# Side-chain replacements in a minibinder against a large polyvalent protein-associated domain

The target was a large polyvalent protein-associated domain-containing protein.

Target sequence: MLTNEIVLKVFSDYLNRDTDFEVVLTSRGYTVMGFDNHRQDWNTVDYCPTPEALRDSLLNAYESFRELEITGGDRDLTEKEEAQIIEEQNALTALCEKEAAKCSS

Starting minibinder: MLSEPASEFADRIREFVAENREELSAKDRAFLYNAARRLRRAIEAGDDEGIRHVARSLKNSGLGPYLEEYIERVL

Predicted structure:
Amino acid sequence: MLTNEIVLKVFSDYLNRDTDFEVVLTSRGYTVMGFDNHRQDWNTVDYCPTPEALRDSLLNAYESFRELEITGGDRDLTEKEEAQIIEEQNALTALCEKEAAKCSS
Amino acid sequence: MLSEPASEFADRIREFVAENREELSAKDRAFLYNAARRLRRAIEAGDDEGIRHVARSLKNSGLGPYLEEYIERVL
């Protein structure tokens, strides 16, 4: 069964690289926070009441971070670049599923 | 049902980036390009909840006020 601990383990390398993105536990549960450069302050990105919601929020954050790494904000992604990021996201999802299966029965 | 307002929203996001390149950080530009991309993917999939999720992400950001008209049309 997918757990928050599994999700955080799978995304740990990404979270260490992206210093403008944090996962915190609040009264609303696990909450994804992002540093907003326009405001120069932290924003709530998603309230994640389930491990699946946390995984999906972190997949979106990962995509945005990878786009910034690839383009520097100077252009849109190419189709090849988009496909590469999707492949990376699918690998992270598959790893979550693999780890979740280990915790079944 | 949300495809037309969401398509206009994606177009407006790209227009906003072009109009404000000097005032937006590299991170803000990448965020907006990615938001427009996610809107288009959700439109293609018929995923109205995906459209609303992108709109909420923008509404919660410091860039939300500049896009409010378009955000509210899809929420």

All structures and binding changes described here were predicted computationally, and none was measured experimentally.

## p.Met1Gly/p.Lys27Arg

In the starting binder, the first reference, Met1 had no stable target contact, while Lys27 in helix 2 formed a salt bridge with target Asp20 and lay against Leu68. The mutant scored above the start and became the reference. Arg27 bridged both Asp18 and Asp20 of the target, and Gly1 made no lasting contact. Arginine's broad guanidinium group can span two carboxylates, which probably explained the gain.

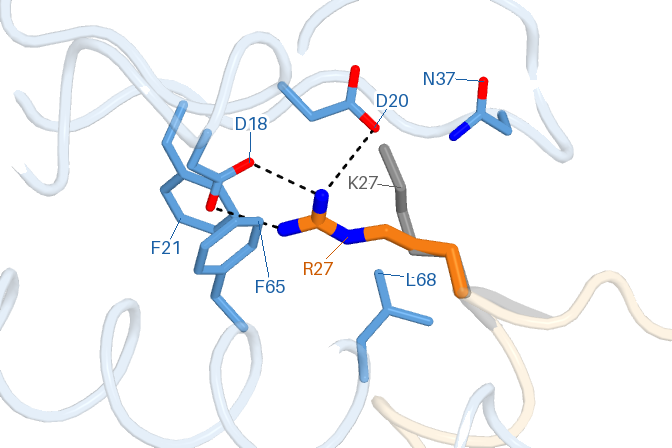
The p.Lys27Arg site, with the old side chain gray, the new one orange, and target residues including Asp18, Asp20 and Leu68 blue. Throughout, dashed lines are the polar contacts of just the one model drawn; the text goes by what most predictions agree on, which may be fewer bonds.

## p.Arg27Ala/p.Arg29Gln/p.Arg38His

Three helix 2 arginines were replaced: Arg27 had paired with target Asp18 and Asp20, Arg29 with target Asp74 and the Gly73 backbone, and Arg38 had rested on target Asn60. The calculation strongly disfavored this mutant. No reliable complex emerged, possibly because so much positive charge was withdrawn from an acidic surface.

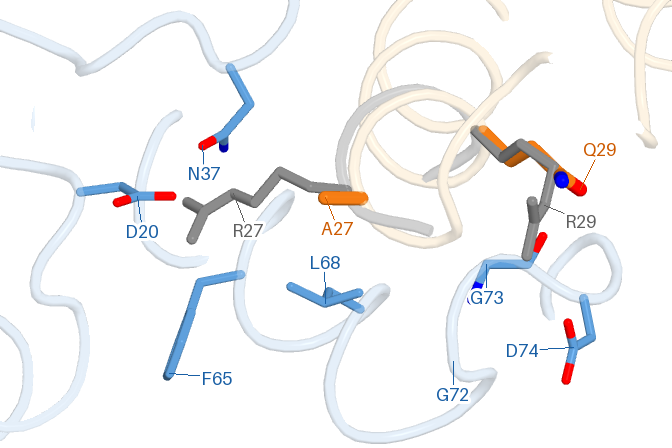
The p.Arg27Ala/p.Arg29Gln replacements laid onto the reference pose, near target Asp20, Leu68 and Asp74.

## p.Arg29Glu/p.Arg41Asn/p.Gly62Asp

Binder Arg29 had bridged to target Asp74, and Arg41 to target Glu63 and Glu82, while the backbone of loop residue Gly62 bonded to target Asp36. The mutant scored far below the reference. It could not be placed with confidence, and repulsion between the added carboxylates and the target's own was a plausible cause.

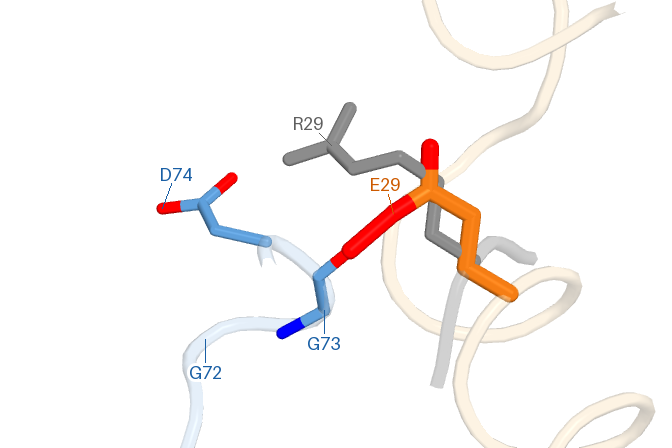
The p.Arg29Glu site beside target Gly72, Gly73 and Asp74.

## p.Arg27Ile/p.Ser61Arg

Arg27 had held target Asp18 and Asp20, whereas the binder's loop residue Ser61 only grazed target Asp36, Arg39 and Asn43. These replacements were expected to reduce affinity. Ile27 kept only the contact with target Leu68. Arg61 reached target Asp20, Phe21 and the Phe35 backbone, but binder Gly62 lost its bond to target Asp36. The new contacts apparently did not repay the losses.

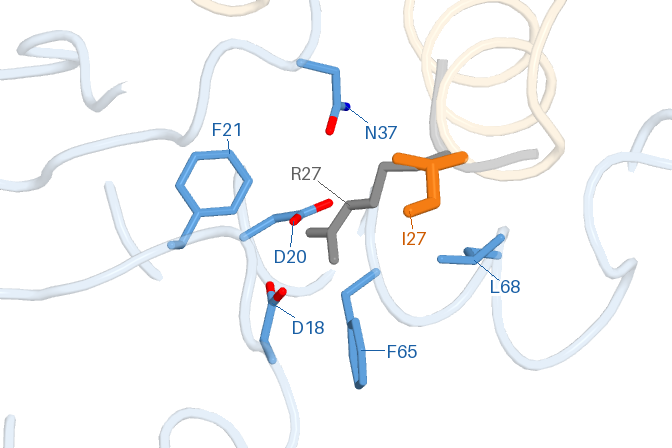
The p.Arg27Ile site among target Asp18, Asp20 and Leu68.

## p.Asn34Thr/p.Leu58Ile

Asn34 in helix 2 had sat against target Glu63 and Ser64, hydrogen-bonding to the former; Leu58 in helix 3 had no persistent target partner. The mutant scored about level with the reference and was not kept. Thr34 bonded to target Glu67 instead, seemingly an even trade.

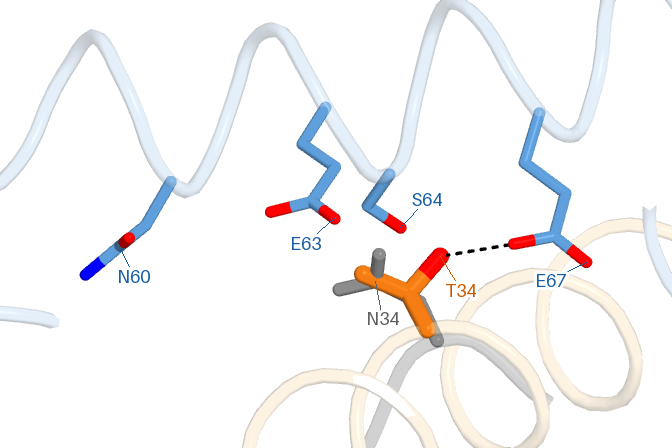
The p.Asn34Thr site facing target Glu63, Ser64 and Glu67.

## p.Asp28Thr/p.Arg29Glu/p.Arg37Tyr

Binder Asp28 had brushed target His38, and Arg29 had paired with target Asp74. Arg37 had bridged target Glu67 and Asp76 while lying against Leu77 and Glu82. The combination was expected to reduce affinity sharply. No trustworthy binding mode was found, perhaps again because salt bridges were removed and a glutamate faced an acidic loop.

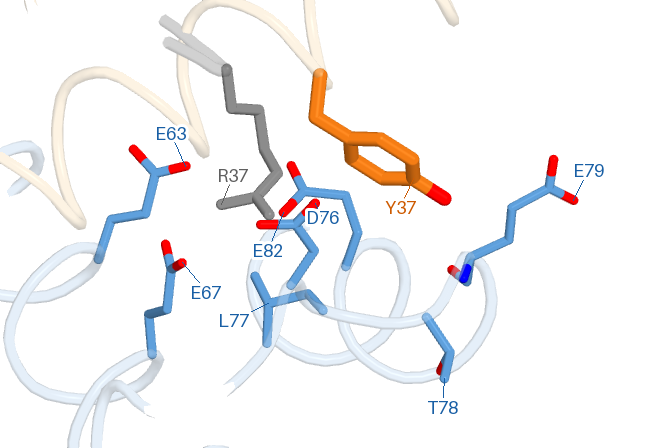
The p.Arg37Tyr site near target Glu67, Asp76, Leu77 and Glu82.

## p.Phe31Tyr/p.Asn34Thr/p.Ser57Asn

Binder Phe31 had skimmed target Ser64, Asn34 had bonded to target Glu63, and Ser57 in helix 3 had no stable contact. The calculation favored the mutant, which became the reference. Asn57 hydrogen-bonded to target Asp46 and the Val45 backbone, Thr34 to target Glu67, and binder Tyr66 to target His38. Tyr31 stayed marginal and Thr34 had appeared neutral before, so the longer reach of Asn57 was the likeliest contributor.

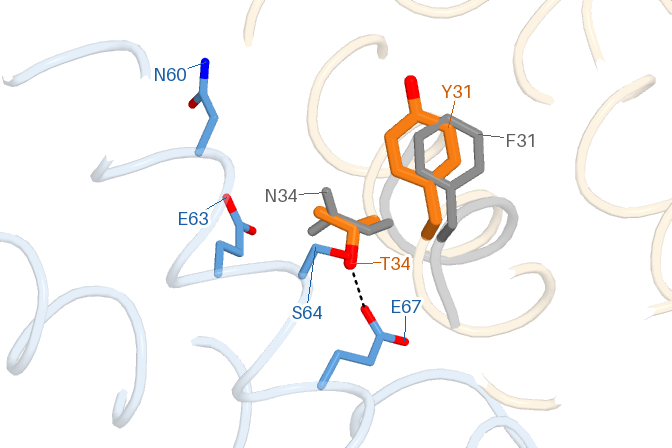
The p.Phe31Tyr/p.Asn34Thr sites with target Glu63, Ser64 and Glu67.

## p.Arg14Lys/p.Tyr31Phe/p.Ser61Thr

Arg14 in helix 1 had paired with target Asp76, while binder Tyr31 and Ser61 made only glancing contacts. Predicted affinity was essentially unchanged, and the reference stood. Lys14 preserved the salt bridge. The bonds from Asn57 to target Asp46 and from Tyr66 to target His38 disappeared, suggesting that neither was essential.

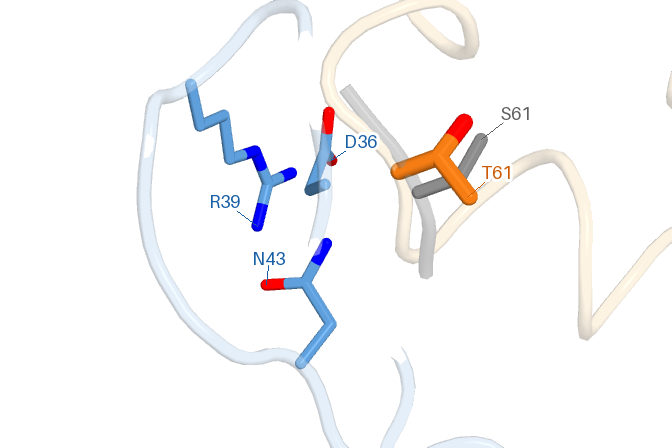
The p.Ser61Thr site near target Asp36, Arg39 and Asn43.

## p.Arg29Ile/p.Arg38Val

Binder Arg29 had engaged target Gly73 and Asp74, and Arg38 had leaned on target Asn60. The calculation showed no clear preference, so the mutant was set aside. Ile29 still covered target Gly73, whose backbone gained a bond from binder Arg21, and Val38 scarcely reached the target. Both arginines thus looked dispensable, and their loss alone probably did not explain the earlier drops.

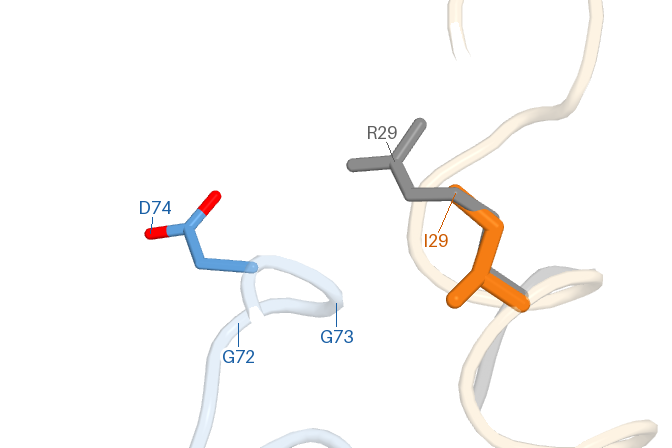
The p.Arg29Ile site against target Gly72, Gly73 and Asp74.

## p.Arg14Met/p.Ala30Val/p.Asn60Asp

Arg14 had bridged to target Asp76, Ala30 had nestled against target Glu67 and Leu68, and binder Asn60 had lightly touched target Arg39, Asn43 and Thr44. The mutant roughly matched the reference and was not adopted. Met14 retained contact without the charge. Val30 additionally reached target Ser64, while Thr34 lost its packing and Arg38 gained a bridge to target Glu63; these shifts may have cancelled out.

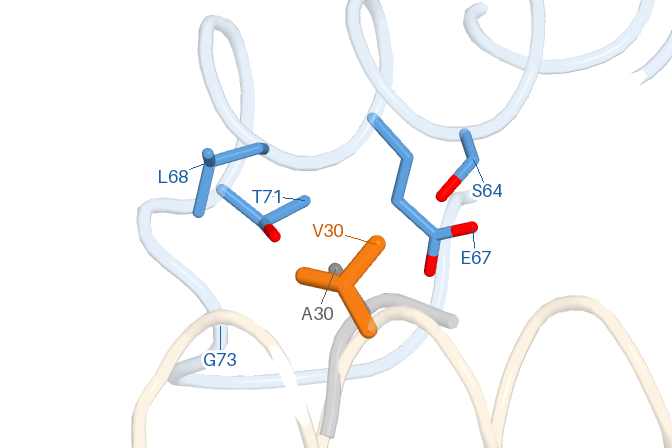
The p.Ala30Val site beside target Ser64, Glu67 and Leu68.

## p.Ala30Val/p.Thr34Ser

Binder Ala30 and Thr34, one helical turn apart, had together covered target Glu63, Ser64, Glu67 and Leu68. This mutant scored far below the reference. Ser34 hardly touched the target and lacked threonine's bonds to target Glu67, and Asn57 lost its bond to target Asp46. Since Val30 had been tolerated in other company, suspicion fell on the missing threonine methyl group, alone or combined with the valine.

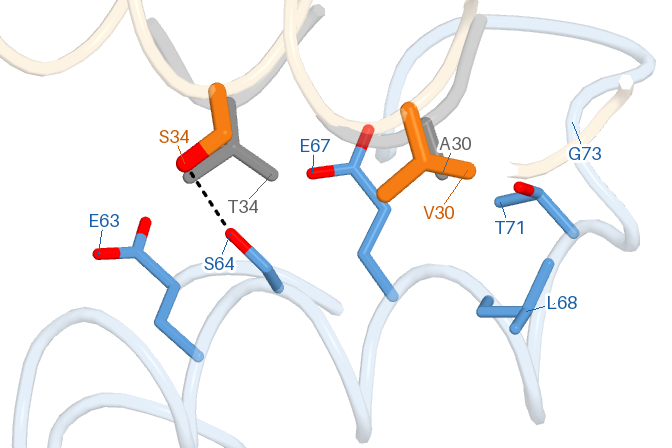
The p.Ala30Val/p.Thr34Ser sites along target Glu63, Ser64, Glu67 and Leu68.

## p.Ala26Tyr/p.Ala30Leu/p.Thr34Ala

Ala26 in helix 2 had just reached target Leu68, Gly72 and Gly73, while binder Ala30 and Thr34 both met target Glu67. A large loss of affinity was predicted. Without a credible complex the cause stayed uncertain, but two bulky side chains may have crowded a close fit as the threonine hydroxyl was lost.

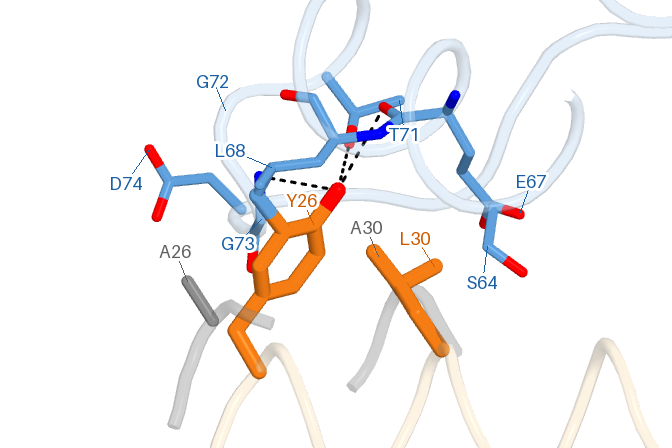
The p.Ala26Tyr/p.Ala30Leu sites near target Glu67, Leu68 and Gly73.

## p.Ala26Pro/p.Arg37Asn/p.Ser61Thr

Binder Ala26 and Ser61 had been peripheral, whereas Arg37 bridged target Glu63, Glu67 and Asp76 in this reference. The replacements were expected to enhance affinity, and all were carried forward. Asn37 hydrogen-bonded to target Asp76 and touched Glu82, which gained a salt bridge from binder Arg40. Pro26 and Thr61 remained peripheral. Proline may have steadied the start of helix 2, but the contacts alone did not explain the gain.

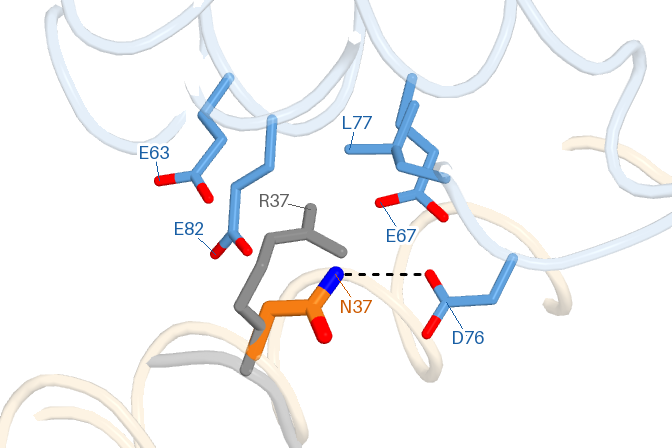
The p.Arg37Asn site with target Glu63, Glu67, Asp76 and Glu82.

## p.Asp28His/p.Arg40Asn/p.Asn57Trp

Binder Asp28 had grazed target Asn37 and His38, Arg40 had paired with target Glu82, and Asn57 had bonded to target Val45 and Asp46. The mutant was heavily disfavored by the calculation. His28 gained a bond to target Asp36, but the other two positions lost their partners, and binder His53, Asn60 and Gly62 lost hydrogen bonds too. The bulky tryptophan may have pried this region off the target's strands.

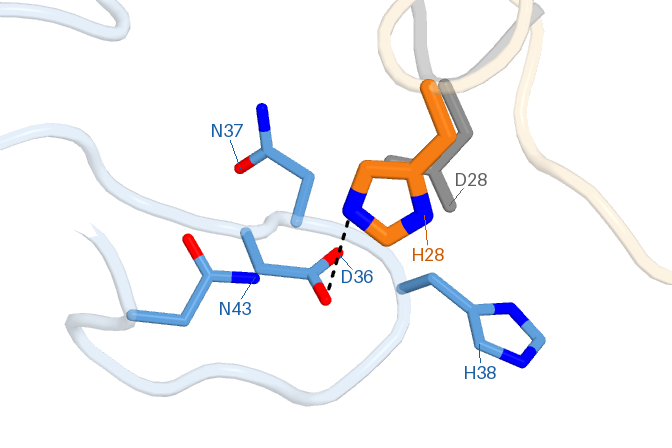
The p.Asp28His site near target Asp36, Asn37 and His38.

## p.Ser25Leu/p.Leu63Gln

The binder's loop residue Ser25 had brushed target Asn37, and Leu63 in helix 4 had rested on target His38. Predicted affinity barely moved, leaving the reference in place. Leu25 settled against target Asn37 while Gln63 lost contact, so one packing interaction apparently offset another.

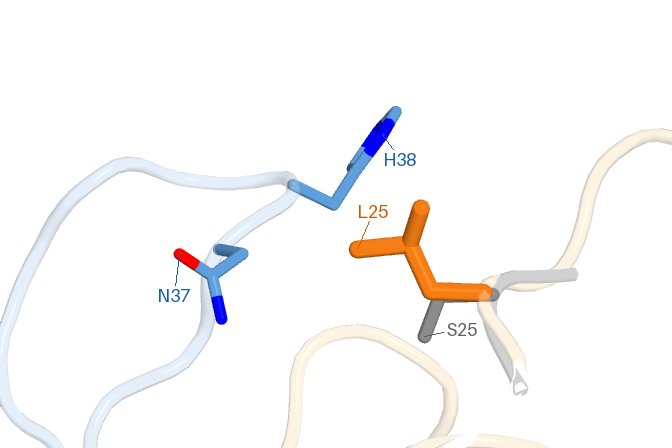
The p.Ser25Leu site beside target Asn37 and His38.

## p.Pro26Leu/p.Arg38Gln/p.Arg41Thr

Binder Pro26 had skirted target Leu68, Gly72 and Gly73, and Arg38 had touched target Asn60. Arg41 had bridged target Glu63 and Glu82 and lain against Ile86. The mutant scored far below the reference. Leu26 stayed marginal, Gln38 bonded to target Glu63, Thr41 had no stable contact, and Asn57 lost its bond to target Asp46. Removing Arg41 was the likeliest cause, although losing the proline could have contributed.

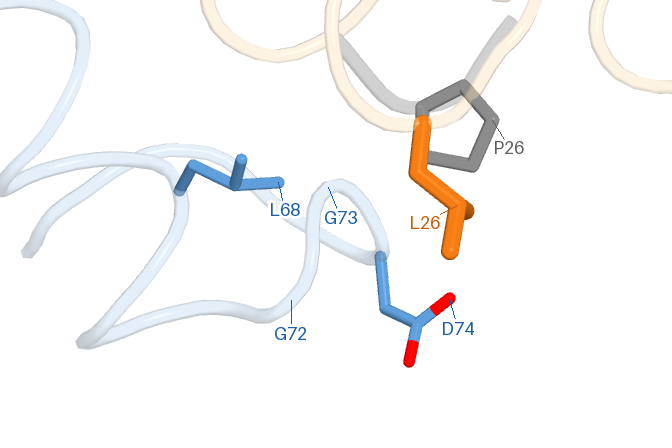
The p.Pro26Leu site near target Leu68, Gly72, Gly73 and Asp74.

## The resulting design and the target's preferences

The best design was p.Met1Gly/p.Ala26Pro/p.Lys27Arg/p.Phe31Tyr/p.Asn34Thr/p.Arg37Asn/p.Ser57Asn/p.Ser61Thr. It scored far above the start, with a confidently predicted interface.

Final sequence: GLSEPASEFADRIREFVAENREELSPRDRAYLYTAANRLRRAIEAGDDEGIRHVARNLKNTGLGPYLEEYIERVL

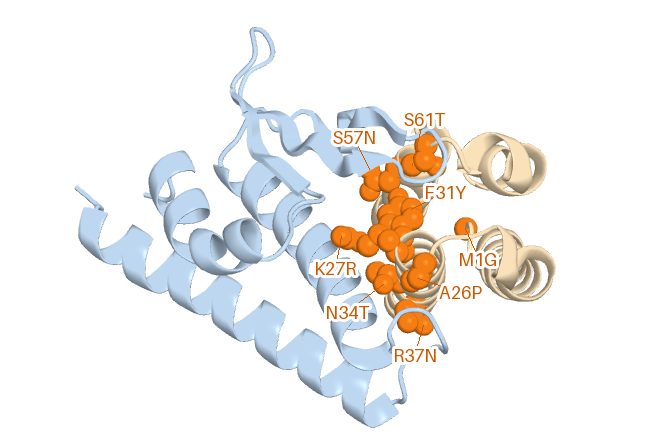
The final complex, with the target pale blue, the binder pale orange and side chains that differ from the start as orange spheres.

The predictions favored a binder whose helix 2 offered arginines to two acidic patches: Arg27 to target Asp18 and Asp20, and Arg40 and Arg41 to the region around target Glu82. Between them, they favored compact side chains, with alanine or possibly valine at position 30, threonine or asparagine at 34, and asparagine at 37 alongside Pro26 and Thr61. A second, polar patch joined binder His53, Asn57 and the backbones of Asn60 and Gly62 to the target's strands.

Not every charge appeared necessary, since binder positions 14, 29 and 38 accepted hydrophobic residues. The disfavored mutants removed Arg27, Arg40 or Arg41, placed acids at 29 or 62, shrank residue 34 to serine or alanine, or put large side chains at 26, 30 or 57. Those changes always came in combination, so each warning remained an inference.